# Editing a minibinder against an AcrR family regulator

The target is an AcrR family DNA-binding transcriptional regulator from Eubacterium, and the starting design is a 64-residue minibinder.

Target sequence: MAYSKSEKKRAFILTQAREVFMKKGYSRVTMKDIVTACGISRGGLYLYFNSTKELFLEVFRQEAVESQEAVMMALDQQEDPRDILVDYIKQHKASILGDTPTLTLATYEFFQENEEEQVIRRWQFDDMAEMLRELLSYGIGTGAFKEIDPAQWGRHLAHFLSGMCLTLPVLKMPEERIDEELALLLEPIFNS

Starting design: MTKLEQLADELEENIEALLAHIRKIKAGKVTPSSRLRLAYHITNVEFAAYKVRKQIAKERREAQ

Structure prediction before any mutation:
Amino acid sequence: MAYSKSEKKRAFILTQAREVFMKKGYSRVTMKDIVTACGISRGGLYLYFNSTKELFLEVFRQEAVESQEAVMMALDQQEDPRDILVDYIKQHKASILGDTPTLTLATYEFFQENEEEQVIRRWQFDDMAEMLRELLSYGIGTGAFKEIDPAQWGRHLAHFLSGMCLTLPVLKMPEERIDEELALLLEPIFNS
Amino acid sequence: MTKLEQLADELEENIEALLAHIRKIKAGKVTPSSRLRLAYHITNVEFAAYKVRKQIAKERREAQ
Repeated sequence: MAYSKSEKKRAFILTQAREVFMKKGYSRVTMKDIVTACGISRGGLYLYFNSTKELFLEVFRQEAVESQEAVMMALDQQEDPRDILVDYIKQHKASILGDTPTLTLATYEFFQENEEEQVIRRWQFDDMAEMLRELLSYGIGTGAFKEIDPAQWGRHLAHFLSGMCLTLPVLKMPEERIDEELALLLEPIFNS
Repeated sequence: MTKLEQLADELEENIEALLAHIRKIKAGKVTPSSRLRLAYHITNVEFAAYKVRKQIAKERREAQ
């Protein structure tokens, strides 16, 4: 609940590092870049983090936590599962459209350069699929969603959304066409 | 405090959070997100443990 001075400083460093990675990707970021962004001493940074690799892993994990918290809160508040799913998908659409910085480039570069860390990426995917499975199960129970297989469709949604981040910018797909693809994805799920 | 001790403290904190959540479930304090939060606490412990394992491996290499 309340954080120590050390925990607050660590959180500040991670926030600044996230912004640097969003702007520059992963490969070109140095510890000097992080020192500059934080406005702290080099020694001060090294008290908490020894490398950009360590920093990126913490930022990556923090992003996963933040991405899922809104869904968990909405489930606990018993919000309409259709609205929860649409809002979650809209977050991915905004990332794909590229009007704001995202971690997509940095994430791709990191796991290309650090193949031994692929287990962390798998854990993030499994968490995403499990979150979607639970959301679908909730919506099936309320009658908002059709009687689909929530585990199968949770994995399907996770694959589809992850794949969109990699392909749609390359294809230069306009927003209207992205909306059409998302509507096709949702049609079998929503109860009409 | 050594790096290993720092990472071990983080692991302990995540284990305590997981245990606290498990106790809520066993006490019947279940919400719509309870399963998701359980899975997430498990992953948090796995991540923290992974970092400890990597630090142990790093220290072994540096001792050679």

The binder's second helix lies across a mostly helical, acidic site. Its L36 and Y40 sit near target M72 and V65, T43 and N44 meet target R61, and F47 and Y50 rest on target I120. The preceding loop touches target L75 and D76, while the first helix adds mainly charged contacts.

All structures and binding effects here are computed predictions, not measurements. Each variant is built on, and compared with, the best design so far. Edits always name binder residues.

## P32K, R35K and T43K

Q: What do lysines do at loop position 32 and second-helix positions 35 and 43?

A: Predicted binding is reduced. K32 trades proline's packing on target L75 and D76 for Q78 and Y138, while K35 stays against target E134. K43 touches target D127 but lacks threonine's hydrogen bond to it and its packing on R61. The starting design stays.

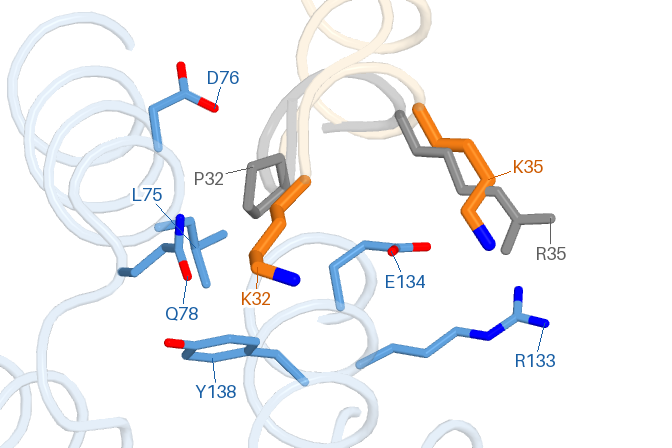
P32K and R35K near target L75, D76 and E134, with old side chains gray, new ones orange and target residues blue. Only one of the repeated predictions is pictured each time, with dashes for its possible hydrogen bonds; only those that persist from model to model count as bonds in the text.

## S33N, R37V and Y40Q

Q: How do S33N, R37V and Y40Q, early in the second helix, fare?

A: The modelled interaction gets much weaker. N33 gives up serine's hydrogen bonds to target D76 for one to the M72 backbone. V37 cannot form arginine's salt bridges with target E69 and D76, and Q40 leaves target V65 and Q68 for M72. Loosening the hold on D76 plausibly contributes.

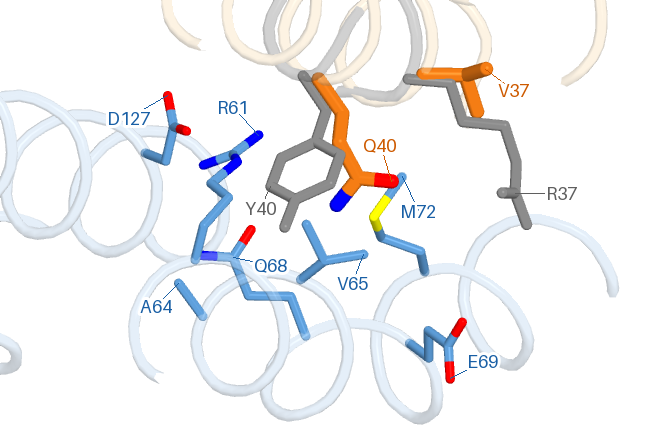
Y40Q and R37V with target V65, Q68, E69 and M72.

## L36Q and F47N

Q: What if the second helix takes the amides L36Q and F47N?

A: The pair is predicted to be strongly deleterious, and the binder has no reliable placement. Originally, L36 packs on target M72, E130 and M131, and F47 on target L57, R61 and I120. Amides probably suit these largely nonpolar surfaces poorly.

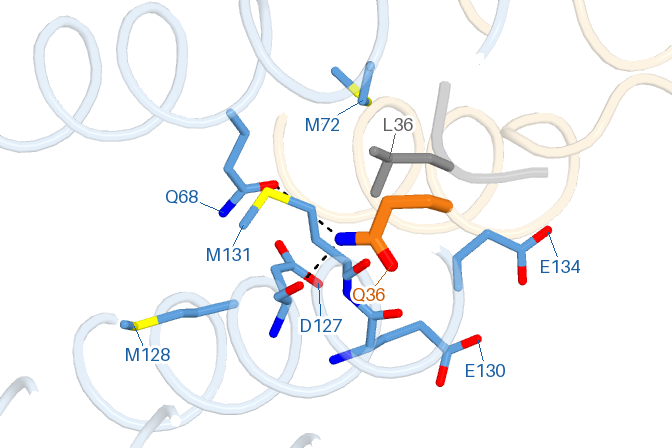
L36Q with target M72, E130 and M131.

## R35W, L36V and F47L

Q: And with the nonpolar edits R35W, L36V and F47L?

A: This variant comes out behind in the prediction. W35 loses arginine's contact with target E134 and finds no steady partner. V36 still meets both target methionines, and L47 keeps target R61 and I120, exchanging L57 for W123. The smaller side chains may fill their sites less well.

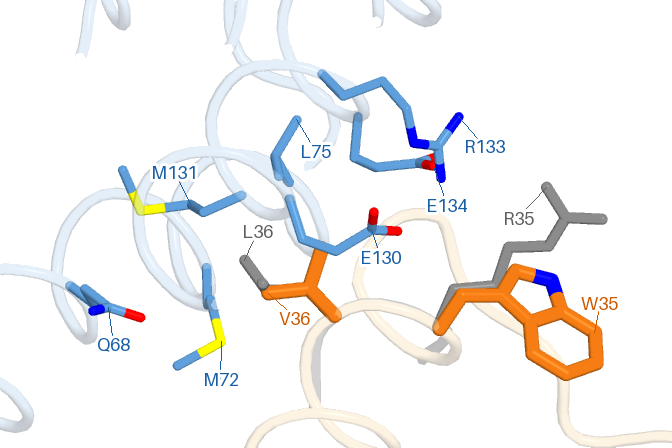
L36V and R35W with target M72, M131 and E134.

## E10L and E46P

Q: What follows from E10L in the first helix and E46P in the second?

A: Predicted binding is sharply reduced, and the docking becomes uncertain. Leucine cannot keep binder E10's salt bridge with target R10. Proline replaces a glutamate lying against target W123 and, lacking a backbone amide hydrogen, may distort the helix.

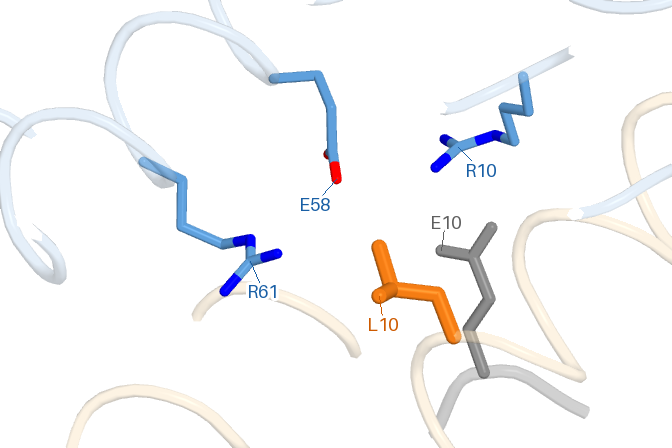
E10L with target R10, E58 and R61.

## E10D, P32N and K54Y

Q: How does the binder respond to E10D, P32N and K54Y, spread across both helices and the loop?

A: The set is predicted to be very harmful. The shorter D10 no longer reaches target R10. Y54 loses the salt bridge with target E117 and only grazes K53. N32 hydrogen-bonds to the target L75 backbone, apparently too little to compensate.

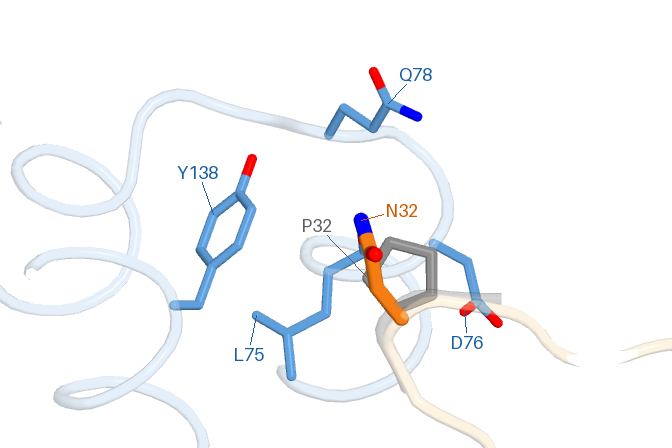
P32N with target L75 and D76.

## L36Q and N44F

Q: What happens when L36Q is paired with N44F, two turns along?

A: The modelled interaction gets far weaker, with no dependable binding arrangement. Glutamine again replaces the leucine beside the target methionines, and phenylalanine cannot make asparagine's hydrogen bond to target R61. Either could be responsible.

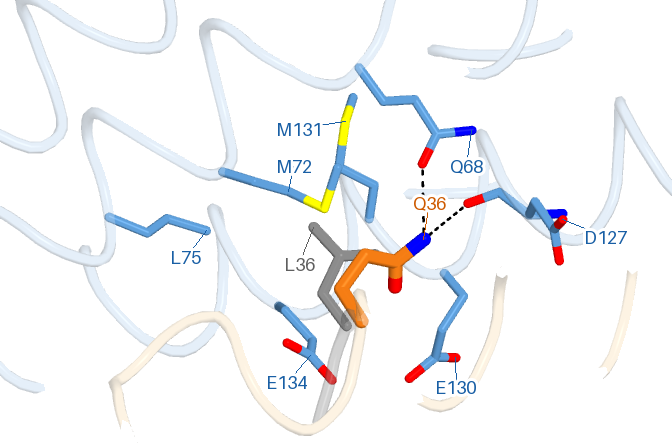
L36Q with target Q68, M72 and M131.

## L36H and F47L

Q: Where do L36H and F47L leave the design?

A: They come out far behind in the prediction, and the binder's position is unresolved. An earlier F47L variant remains docked, so suspicion falls on the polar histidine beside target M72 and M131, though neither edit is tested alone.

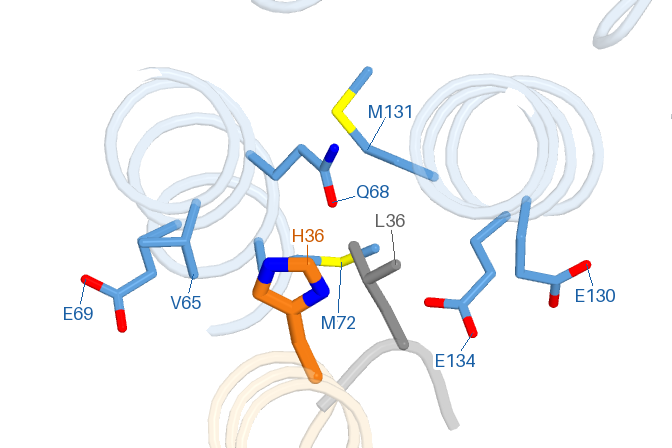
L36H with target M72, E130 and M131.

## E10D, R35E and R37K

Q: What comes of changing charged residues through E10D, R35E and R37K?

A: Together they are predicted to be deleterious. D10 again loses target R10. E35 forms a salt bridge with target R133 but sits beside the like-charged E134. K37 keeps arginine's salt bridge with target D76 and drops that with E69. The starting design remains the best design so far.

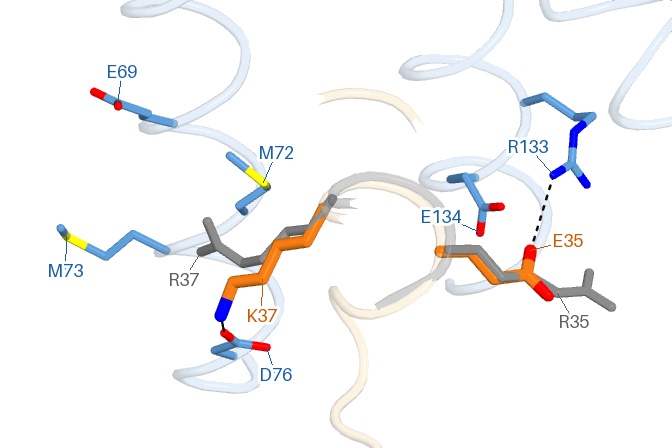
R37K and R35E with target E69, D76, R133 and E134.

## L36I and T43R

Q: What is the effect of L36I and T43R on the second helix?

A: Predicted binding is improved, and both edits are carried forward. I36 stays on target M72 and M131, exchanging E130 for E134. R43 replaces threonine's hydrogen bond to target D127 with a salt bridge, keeps R61 and adds packing on W123. Its reach and charge offer a plausible, unisolated explanation. Elsewhere, binder Y40 gains a hydrogen bond to target E69 as binder R37 loses its salt bridge there.

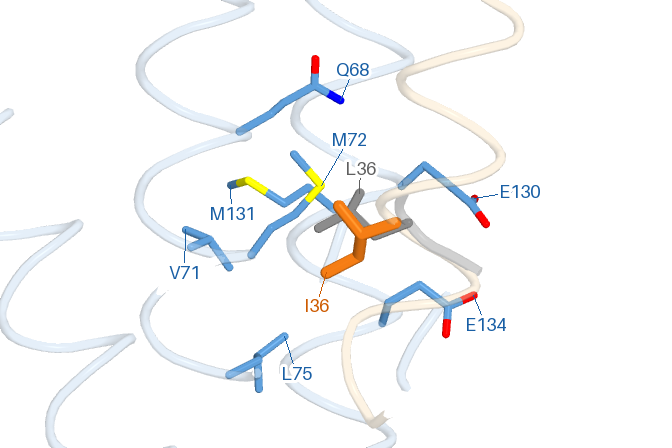
L36I with target M72, M131 and E134.

## I36L, A39Y and Y40L

Q: What if I36L restores leucine, alongside A39Y and Y40L a turn away?

A: The modelled interaction gets stronger, making this the best design so far. Where alanine has no steady contact, Y39 hydrogen-bonds to target D127 and packs on D127 and E130. L40 gives up target Q68 and E69 but keeps the nonpolar V65 and M72. L36 holds both methionines, and binder R37 regains target E69. The credit cannot be divided among the edits.

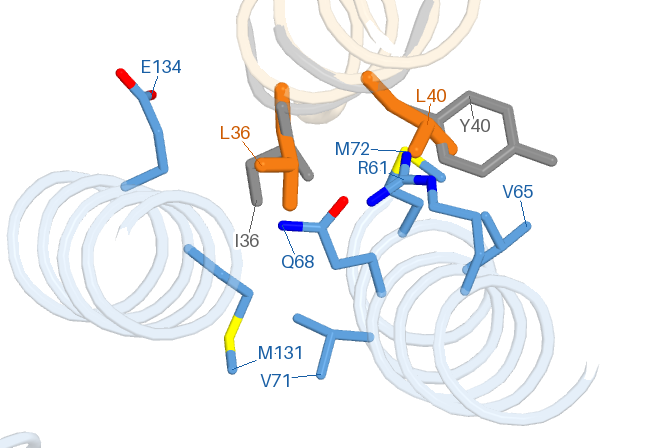
Y40L and I36L with target V65, M72 and M131.

## L40F, E46Q and R60K

Q: How do L40F, E46Q and, near the binder's end, R60K compare?

A: The combination is predicted to be neutral and is not kept. F40 leaves target V65, retains M72 and adds Q68 and D127. Q46 packs on target W123 as glutamate does, suggesting that the charge is dispensable. Neither residue at position 60 steadily touches the target.

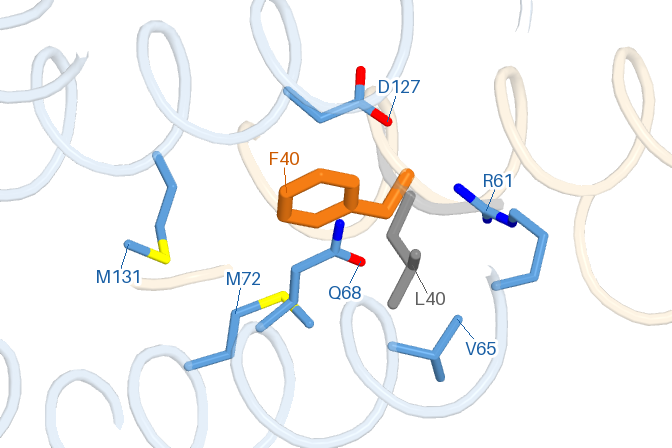
L40F with target V65, Q68, M72 and D127.

## L36E, E46P and K54A

Q: What do L36E, E46P and K54A do along the second helix?

A: They are predicted to be severely harmful, leaving no trustworthy model of the complex. Glutamate brings charge to the site by target M72 and M131, proline again threatens the helix, and alanine cannot pair with target E117. Any of these might contribute.

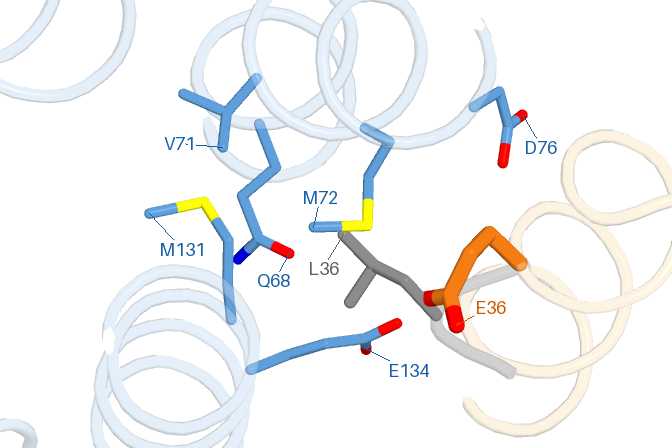
L36E with target M72, M131 and E134.

## Y39L, E46Q and R60K

Q: What happens when Y39L accompanies E46Q and R60K?

A: Predicted binding is essentially unchanged, so the best design so far stays. L39 packs on target E130 but loses tyrosine's contacts with D127, which suggests that its hydrogen bond is optional. Q46 keeps target W123, and K60 again has no steady partner.

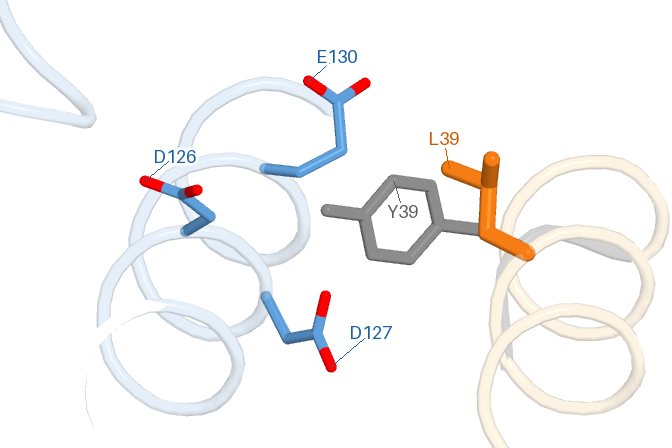
Y39L with target D126, D127 and E130.

## R43N, N44Q and Y50A

Q: How do R43N, N44Q and Y50A in the middle of the second helix perform?

A: The variant falls far behind in the prediction. N43 retains only a hydrogen bond to target D127, and Q44 brushes target R61 without asparagine's hydrogen bond. A50 loses tyrosine's hydrogen bond to target E117 and its packing on E117, V119, I120 and W123. So much lost contact probably explains the drop.

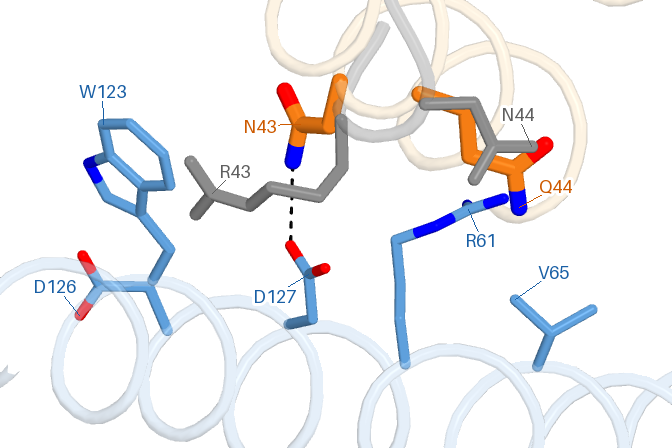
R43N and N44Q with target R61, W123 and D127.

## P32Y, R43K and F47Y

Q: What results from P32Y in the loop with R43K and F47Y?

A: The modelled interaction gets weaker, and the edits are set aside. Y32 adds target Q78 and a backbone hydrogen bond to D76. Y47 gains a hydrogen bond to target E58 but loses W123. K43 merely packs on target D127, without arginine's salt bridge or its contacts with R61 and W123, so charge alone seems insufficient.

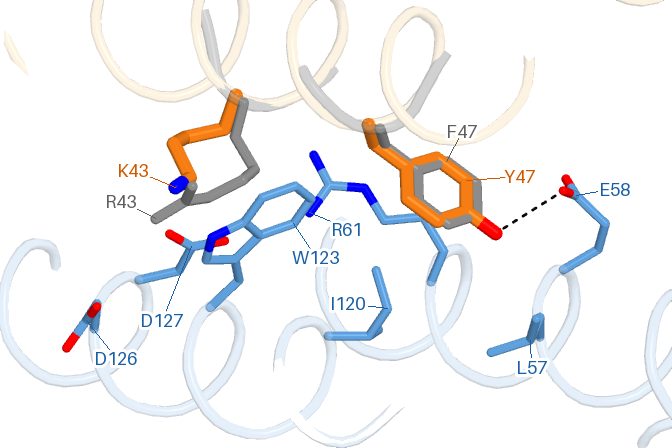
F47Y and R43K with target E58, R61, W123 and D127.

## The overall best design

The best design carries A39Y, Y40L and T43R. Its predicted binding is much improved over the start, and its interface is modelled with confidence.

Final design: MTKLEQLADELEENIEALLAHIRKIKAGKVTPSSRLRLYLHIRNVEFAAYKVRKQIAKERREAQ

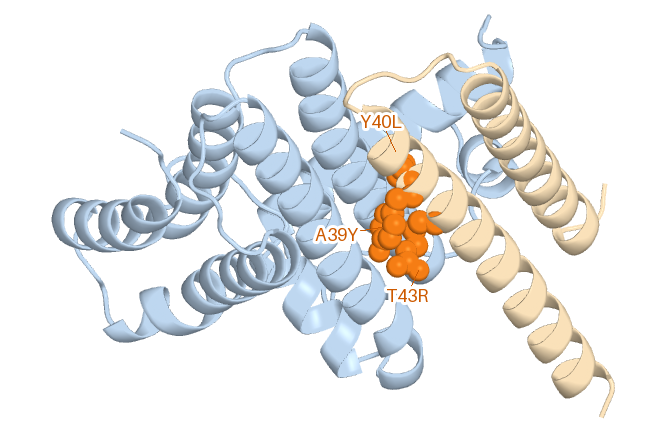
The final complex, with the target pale blue, the binder pale orange and side chains that differ from the start as orange spheres.

## What this target wants from a binder

Because edits come in groups, these preferences are inferences. The predictions favor a second helix with leucine or isoleucine at 36 against target M72 and M131, and leucine or phenylalanine at 40 beside M72. They favor arginine at 43, spanning target R61, W123 and D127, with F47 and Y50 covering target I120 and W123.

Around this core, they favor keeping binder S33 and R37 on target D76, N44 on target R61, and K54 on target E117. Position 39 accepts tyrosine or leucine, 46 glutamate or glutamine, and 60 arginine or lysine.

The predictions argue against polar or charged residues at 36, proline at 46, lysine at 43, and smaller side chains at 47 and 50.